Mutations in a nanobody designed against Immunity protein 22

The target was Immunity protein 22 of a polymorphic toxin system from Burkholderiaceae: MGHMHKDLKVSAWIGKFSGAHDLIHYVETGYDPSGNSTNQFWSEIGISWFDDDFREASILSSGNDTLADELQEFSYGETFADELFRRLTQMRQPGMDGLILLYDFDYPNVGGQRLRSRVAFVGTFDYRK

The starting binder was this nanobody, numbered sequentially along its chain: EVQLVESGGGLVQPGGSLRLSCAASGFYFGFYAMGWFRQAPGQEREFVAAIGITGRRTDYSDSAEGRFTISRDNAKNTVYLQMNSLKPEDTGVYFCARMRLFERSTENAVWGQGTQVTVSS

Here is the predicted structure of the unmutated complex.
């Protein structure tokens, strides 16, 4: 397979979750009785599909004391963590501990996300391998 | 607390088969790709196989392709390596790895202690 990347972009969302189990159920792909894929995260951010092998998700520690270090532990995090950190500290509310990253994905601006979503869009960042 | 425990290694004759298992604990298994690497005495650890988060994507080294099969059971937090048609050059310590994205990279990988596979007549 040829090397087909979408400009090395990573898109990020943050939301309130009761723990990793809750976050996993939100982002995982299931199938309805007809065999069609279902995914609550996709539905809420207005996309029809994403390759889950390019998704990372984690429950962050509460507050911002260790946030910078935690962000660097994501794939290629050293190349985008500073910018992601700045955005999170500006908008993160107490209890917003579930971070979701979609790699090689440049999220279309604002128009696709549902108004009452469990997650807020943080931004899209350049990363390097 | 993160632990990967390999099992299933042993002594086998050329042409034989082994099934390796790796039990994972201390992290949410479904958030990570997994892989198998091996190391012969005096050599660097080399990539054998990797499997994506969902189990639908796999990648194999040239030497493993067609003979080895990686799989995972997310309900049991376990990854497997079925090794068929084993050859003496497959001898080594096999390590399970928790990996970042679906890649052959070992950056920030977490390793098990390994299980010995010996293929000799």
């Amino acid at each position: 397979m040829g090397h087909m990347h979408k400009d090395l972009k990573v898109s990020a969302w943050i939301g309130k979750f009761s723990g990793a189990h809750d976050l996993i159920h939100y982002v995982e792909t299931g199938y309805d009785p007809s065999g069609n894929s279902t995914n609550q995260f996709w539905s809420e951010i207005g996309i029809s599909w994403f390759d889950d092998d390019f998704r990372e998700a984690s429950i962050l520690s509460s507050g911002n004391d260790t946030l910078a270090d935690e962000l660097q532990e994501f794939s290629y995090g050293e190349t985008f963590a500073d910018e992601l950190f700045r955005r999170l500290t500006q908008m993160r509310q107490p209890g917003m501990d579930g971070l979701i990253l979609l790699y090689d994905f440049d999220y279309p601006n604002v128009g696709g996300q549902r108004l009452r979503s469990r997650v807020a869009f943080v931004g899209t960042f350049d990363y390097r391998k | 607390e993160v632990q990967l425990v390999e099992s299933g290694g042993g002594l086998v004759q050329p042409g034989g088969s082994l099934r390796l298992s790796c039990a994972a604990s201390g992290f949410y298994f479904g958030f990570y790709a997994m892989g198998w690497f091996r190391q012969a005495p005096g050599q660097e650890r080399e990539f054998v196989a990797a499997i994506g988060i969902t189990g639908r994507r796999t990648d194999y080294s040239d030497s493993a392709e067609g003979r080895f099969t990686i799989s995972r059971d997310n309900a049991k937090n376990t990854v497997y390596l079925q090794m068929n048609s084993l050859k003496p050059e497959d001898t080594g310590v096999y390590f399970c790895a928790r990996m970042r994205l679906f890649e052959r990279s070992t950056e920030n990988a977490v390793w098990g202690q390994g299980t010995q596979v010996t293929v000799s007549s």

All structures and binding outcomes described here were predicted by computer, and none was measured.

1. R100S, in CDR3, was predicted to be harmful relative to the starting design. Binder Arg100 had hydrogen-bonded to the backbone of target Glu73 and rested against Phe74 and Ser75. Serine was probably too short to do either, although the candidate could not be placed reliably on the target. The starting design remained the current lead.

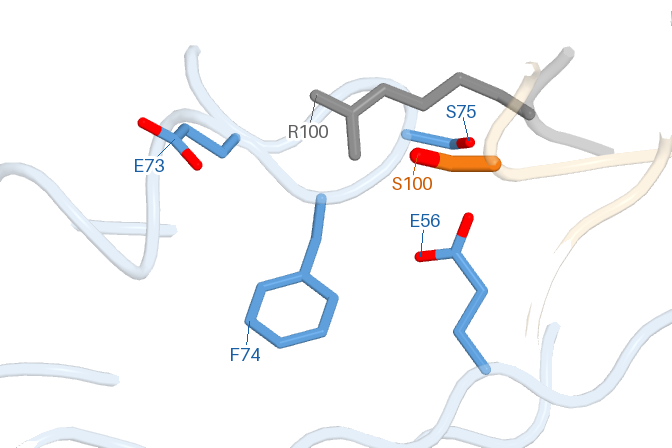
R100S near target Glu56, Glu73, Phe74 and Ser75, with the old side chain gray, the new one orange and target residues blue. Dashes in these pictures mark polar contacts in a single prediction; the discussion ignores those that don't recur across predictions.

2. Combining F31L in CDR1 with R100S was predicted to be very harmful. Binder Phe31 had covered a hydrophobic patch formed by target Leu23, Ile24 and Ala57, so this candidate shortened contacting side chains in two loops at once. It yielded no dependable model of the complex and was dropped.

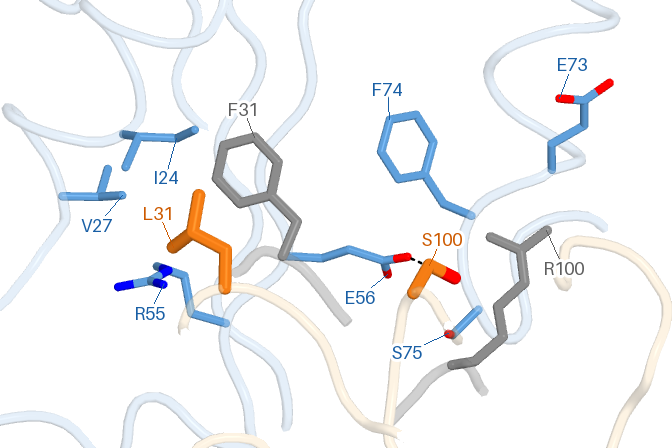
F31L and R100S with target Ile24, Val27, Glu73, Phe74 and Ser75.

3. F31L alone was predicted to be harmful and was not kept. In this background, leucine may have covered the target's Leu23, Ile24 and Ala57 less fully than the aromatic ring had, but the binder's position was too uncertain to confirm this.

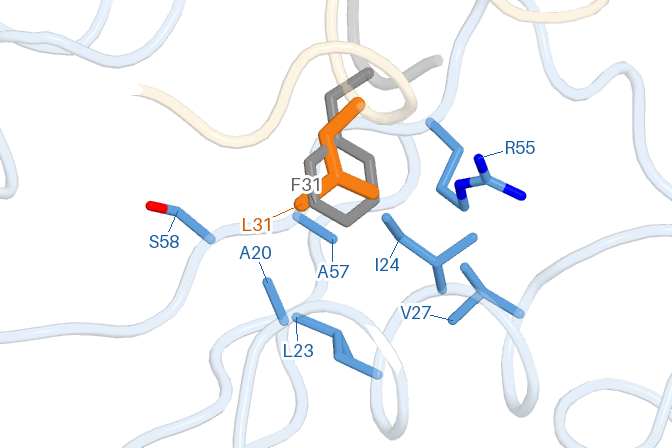
F31L among target Ala20, Leu23, Ile24 and Ala57.

4. The CDR2 mutations G52I and T54H were together predicted to be harmful. Binder Gly52 had only grazed target Asp53, while Thr54 had made a backbone hydrogen bond to it. Larger side chains may have crowded this close approach, though no reliable structure emerged. Both were discarded.

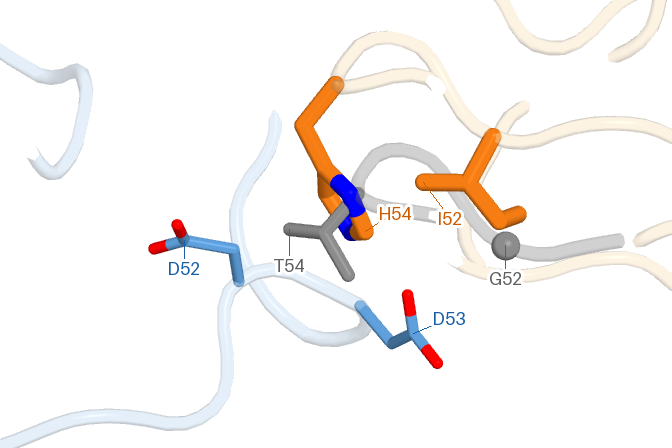
G52I and T54H beside target Asp52 and Asp53.

5. G30S in CDR1 with R57K in CDR2 was predicted to be harmless, leaving binding about unchanged. Binder Arg57 had formed salt bridges with target Asp51 and Asp53; lysine kept the first and still lay against Asp53, so the retained positive charge may have sufficed. Binder position 30 merely traded a faint contact with target Arg55 for one with Ile24. The current lead was retained.

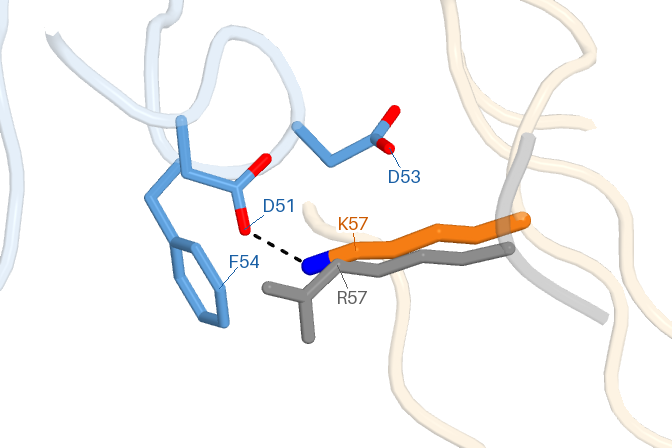
R57K with target Asp51, Asp53 and Phe54.

6. Two charge reversals in CDR3, E103R and E107R, were predicted to be helpful. Binder Glu107 had sat close to the like charge of target Glu78, whereas Arg107 lay against that residue and formed a salt bridge. At binder position 103, a hydrogen bond to target Tyr76 gave way to packing against Ser75 and Tyr76. Turning repulsion into attraction was a plausible explanation, although the mutations were not tested separately. This candidate became the current lead.

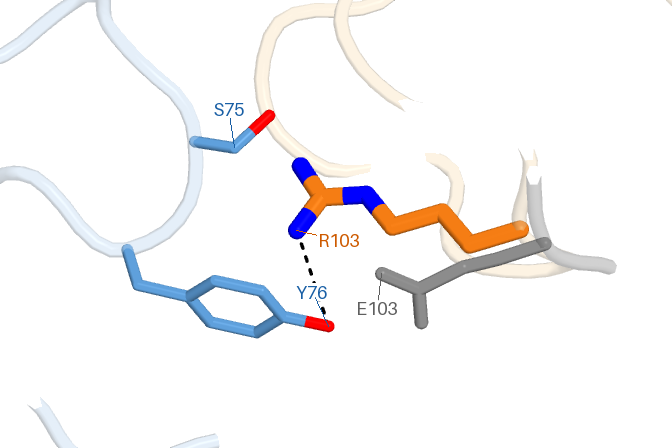
E103R next to target Ser75 and Tyr76.

7. For R103N with R107Y, the predicted effect was very harmful. The pair removed the arginines that had engaged target Ser75, Tyr76 and Glu78, and no trustworthy binding arrangement was found. Neutral replacements probably suited this acidic surface less well, and both arginines stayed.

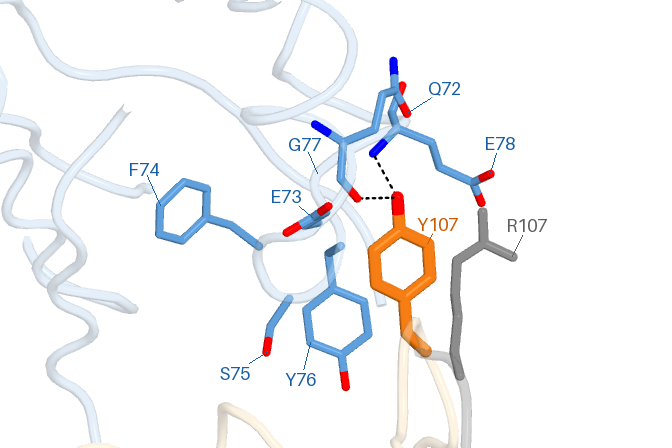
R107Y along the target segment from Gln72 to Glu78.

8. Y28W, in CDR1, was predicted to be harmful. Binder Tyr28 had rested on Ala20 and Ile24 of a target helix, while tryptophan contacted Ala20 and His21. Elsewhere, binder Arg56 gained a salt bridge to target Asp51, but binder Leu101 and Arg107 lost packing against target Tyr76 and Glu78, respectively. The larger ring may have altered how CDR3 was seated, and tyrosine was kept.

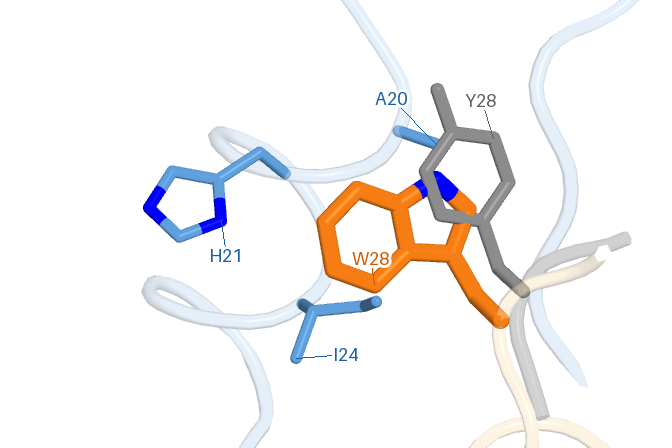
Y28W beside target Ala20, His21 and Ile24.

9. G30R, also in CDR1, was predicted to be helpful. Glycine had made no lasting contact, but arginine reached target Ile24 and formed a salt bridge with target Glu28. Its hydrocarbon stem and charged tip appeared to suit this pairing of hydrophobic and acidic residues. Binder Tyr28 and Thr54 also gained packing against target His21 and Asp52, respectively. The mutation joined the current lead.

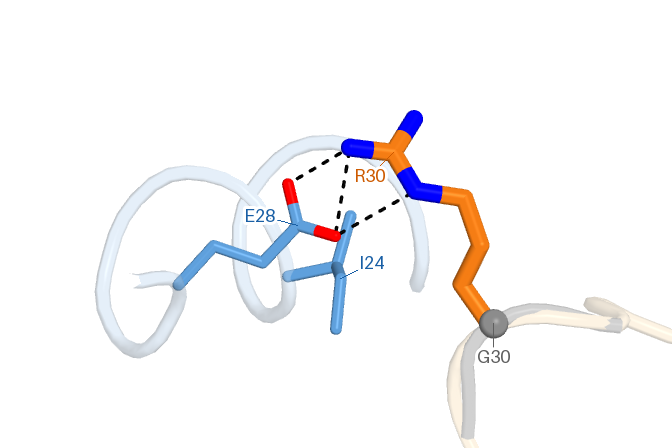
G30R with target Ile24 and Glu28.

10. The reversion R30G, paired with T54S in CDR2, was predicted to be harmful. Glycine gave up the salt bridge to target Glu28 and only brushed Ile24 and Arg55. Serine preserved threonine's hydrogen bonds to target Asp53 but, lacking its methyl group, no longer packed against Asp52 and Asp53. Both losses may have contributed, and neither mutation was adopted.

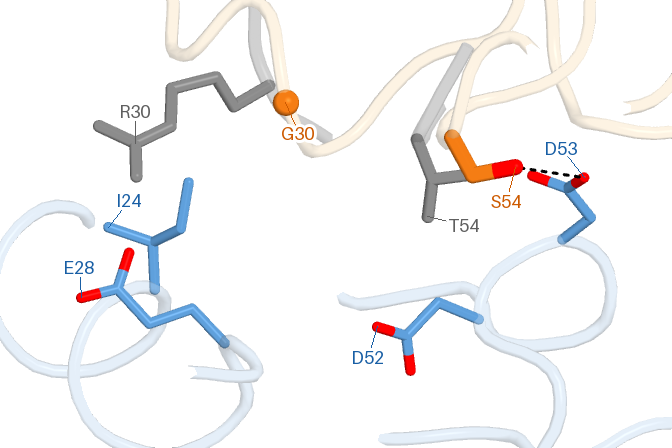
R30G and T54S with target Ile24, Glu28, Asp52 and Asp53.

11. A very harmful effect was predicted for Y28N with R57M. Binder Tyr28 had lain against target Ala20 and His21, hydrogen-bonding to the latter. Binder Arg57 had spanned target Asp51, Asp53 and Phe54, with a salt bridge to Asp51. Losing the ring and the charge probably weakened two separate footholds, though the new complex could not be modelled with confidence. The current lead stood.

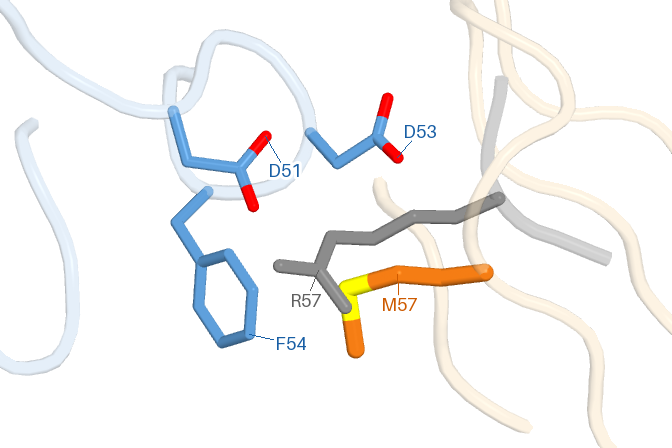
R57M near target Asp51, Asp53 and Phe54.

12. R107Y on its own was predicted to be harmful. Tyrosine still lay against target Glu78 and hydrogen-bonded both to it and to the backbone of Gln72, but the salt bridge was gone. Neutral hydrogen bonds apparently did not make up for a complementary charge here, so the binder kept Arg107.

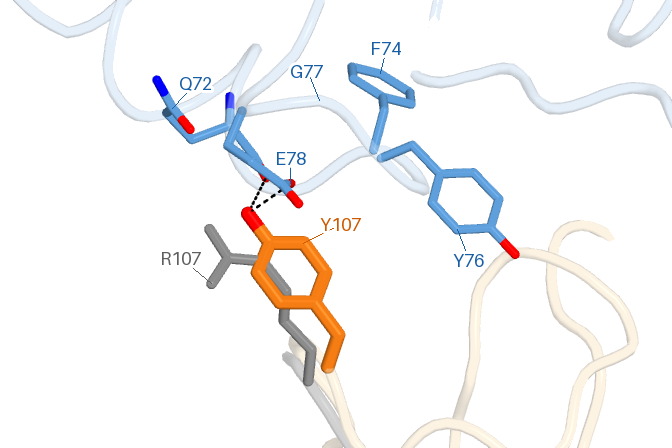
R107Y with target Gln72, Phe74, Tyr76 and Glu78.

13. F31L together with the CDR3 mutation M99R was predicted to be helpful. Binder Leu31 held on to target Ile24 and Ala57 but lost Ala20 and Leu23, and neither methionine nor arginine at position 99 touched the target consistently. Binder Phe102, however, newly settled against target Asp53 and Phe54. Since F31L alone had been unfavorable in the starting design, an indirect effect of Arg99 on CDR3 or the changed background may have mattered; the contacts did not resolve this. Both mutations entered the current lead.

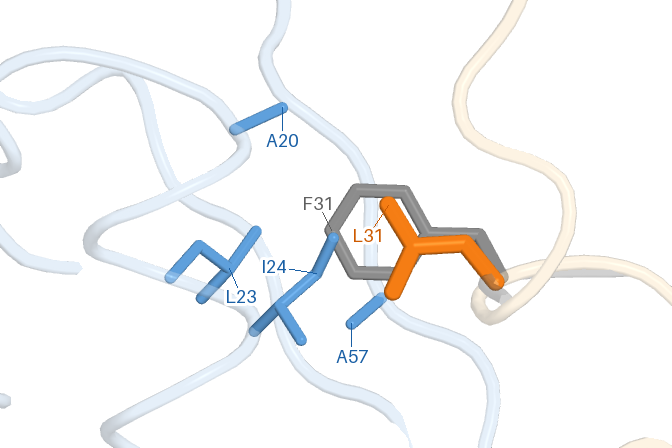
F31L with target Ala20, Leu23, Ile24 and Ala57.

14. R100H was predicted to be very harmful and was rejected. Histidine kept arginine's contacts with target Glu56 and Phe74 and even added packing and a hydrogen bond at Glu73, so the local contacts did not explain the large effect. Possible causes were the loss of positive charge beside target Glu56 and a looser CDR2, which lost packing against target Asp51 and Asp52.

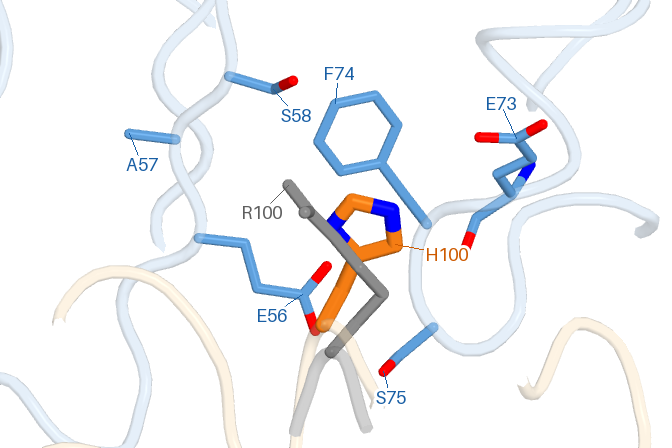
R100H among target Glu56, Glu73, Phe74 and Ser75.

15. The candidate carrying L31R in CDR1 and L101H in CDR3 had a very harmful predicted outcome. Binder Arg31 left target Ile24 and Ala57 for a salt bridge with Glu28. Binder Leu101 had nestled among target Phe54, Glu56, Ser75 and Tyr103, with backbone hydrogen bonds to Glu56 and Ser75; histidine only rested against Glu56 and Phe74. The binder shifted, and its Tyr28 lost its packing on the target helix. Polar side chains seemed to fit poorly at one or both sites, and the leucines stayed.

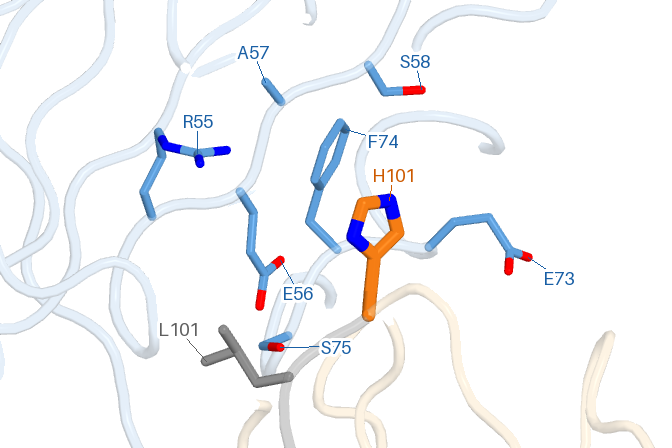
L101H near target Glu56, Phe74 and Ser75.

16. G52K in CDR2 with R103V in CDR3 was predicted to be harmful. Lysine reached target Asp53, but valine lost arginine's contacts with target Ser75 and Tyr76, which binder Phe102 now engaged. Binder Arg57 also rearranged, gaining a salt bridge to target Asp53 while losing its backbone hydrogen bond there. The gains apparently did not offset the losses, and neither mutation was kept.

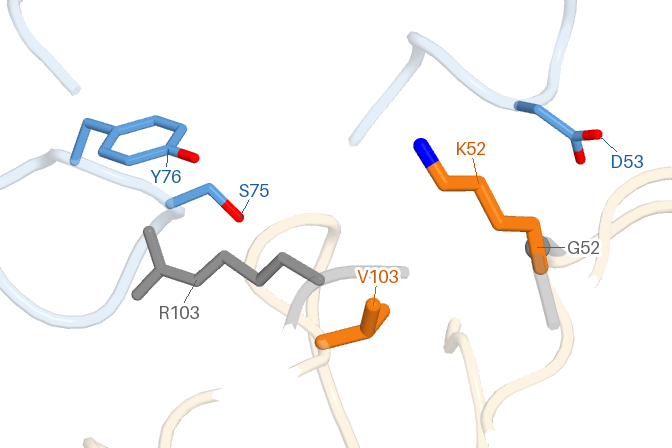
G52K and R103V with target Asp53, Ser75 and Tyr76.

The best design was candidate 13, carrying G30R, F31L, M99R, E103R and E107R. It had a confidently modelled interface and was predicted to bind far better than the starting design.

Its sequence was: EVQLVESGGGLVQPGGSLRLSCAASGFYFRLYAMGWFRQAPGQEREFVAAIGITGRRTDYSDSAEGRFTISRDNAKNTVYLQMNSLKPEDTGVYFCARRRLFRRSTRNAVWGQGTQVTVSS

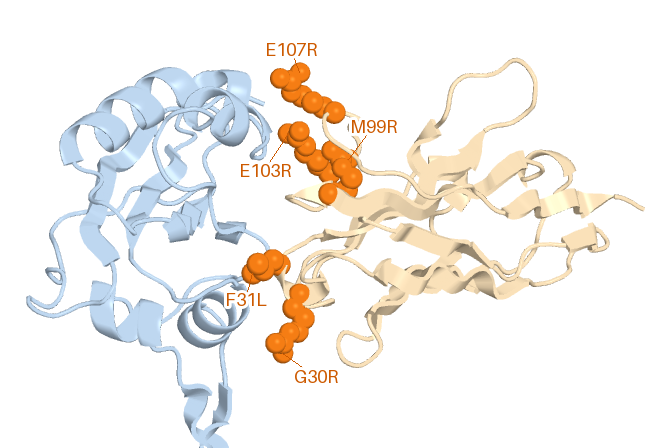
The whole final complex, with the target pale blue, the binder pale orange and side chains that differ from the start as orange spheres.

Overall, the predictions favored a binder that met this target's acidic residues with long, positively charged side chains. Binder Arg30, Arg57 and Arg107 formed salt bridges with target Glu28, Asp51 and Glu78, respectively. Single mutations supported arginine at positions 30 and 107, while lysine appeared tolerable at 57. Arginine was also preferred to serine or histidine at binder position 100, beside target Glu56 and Phe74. Binder Arg103, against target Ser75 and Tyr76, and Arg99, which lacked a stable contact, were favored only as members of pairs.

Among these charges, the favored interface relied on well-fitted hydrophobic groups: binder Tyr28 on the target helix bearing Ala20 and Ile24, leucine or phenylalanine at position 31 depending on background, and binder Leu101 and Phe102 around target Phe54. In CDR2, Ile53 and Thr54 held target Asp53 through backbone hydrogen bonds. The predictions disfavored enlarging binder Tyr28 to tryptophan or giving up the charge at 100 or 107. On the less direct evidence of paired mutations, they also argued against an acidic residue facing target Glu78, bulky replacements for binder Gly52, shorter side chains at 103, and polar residues at 31 and 101.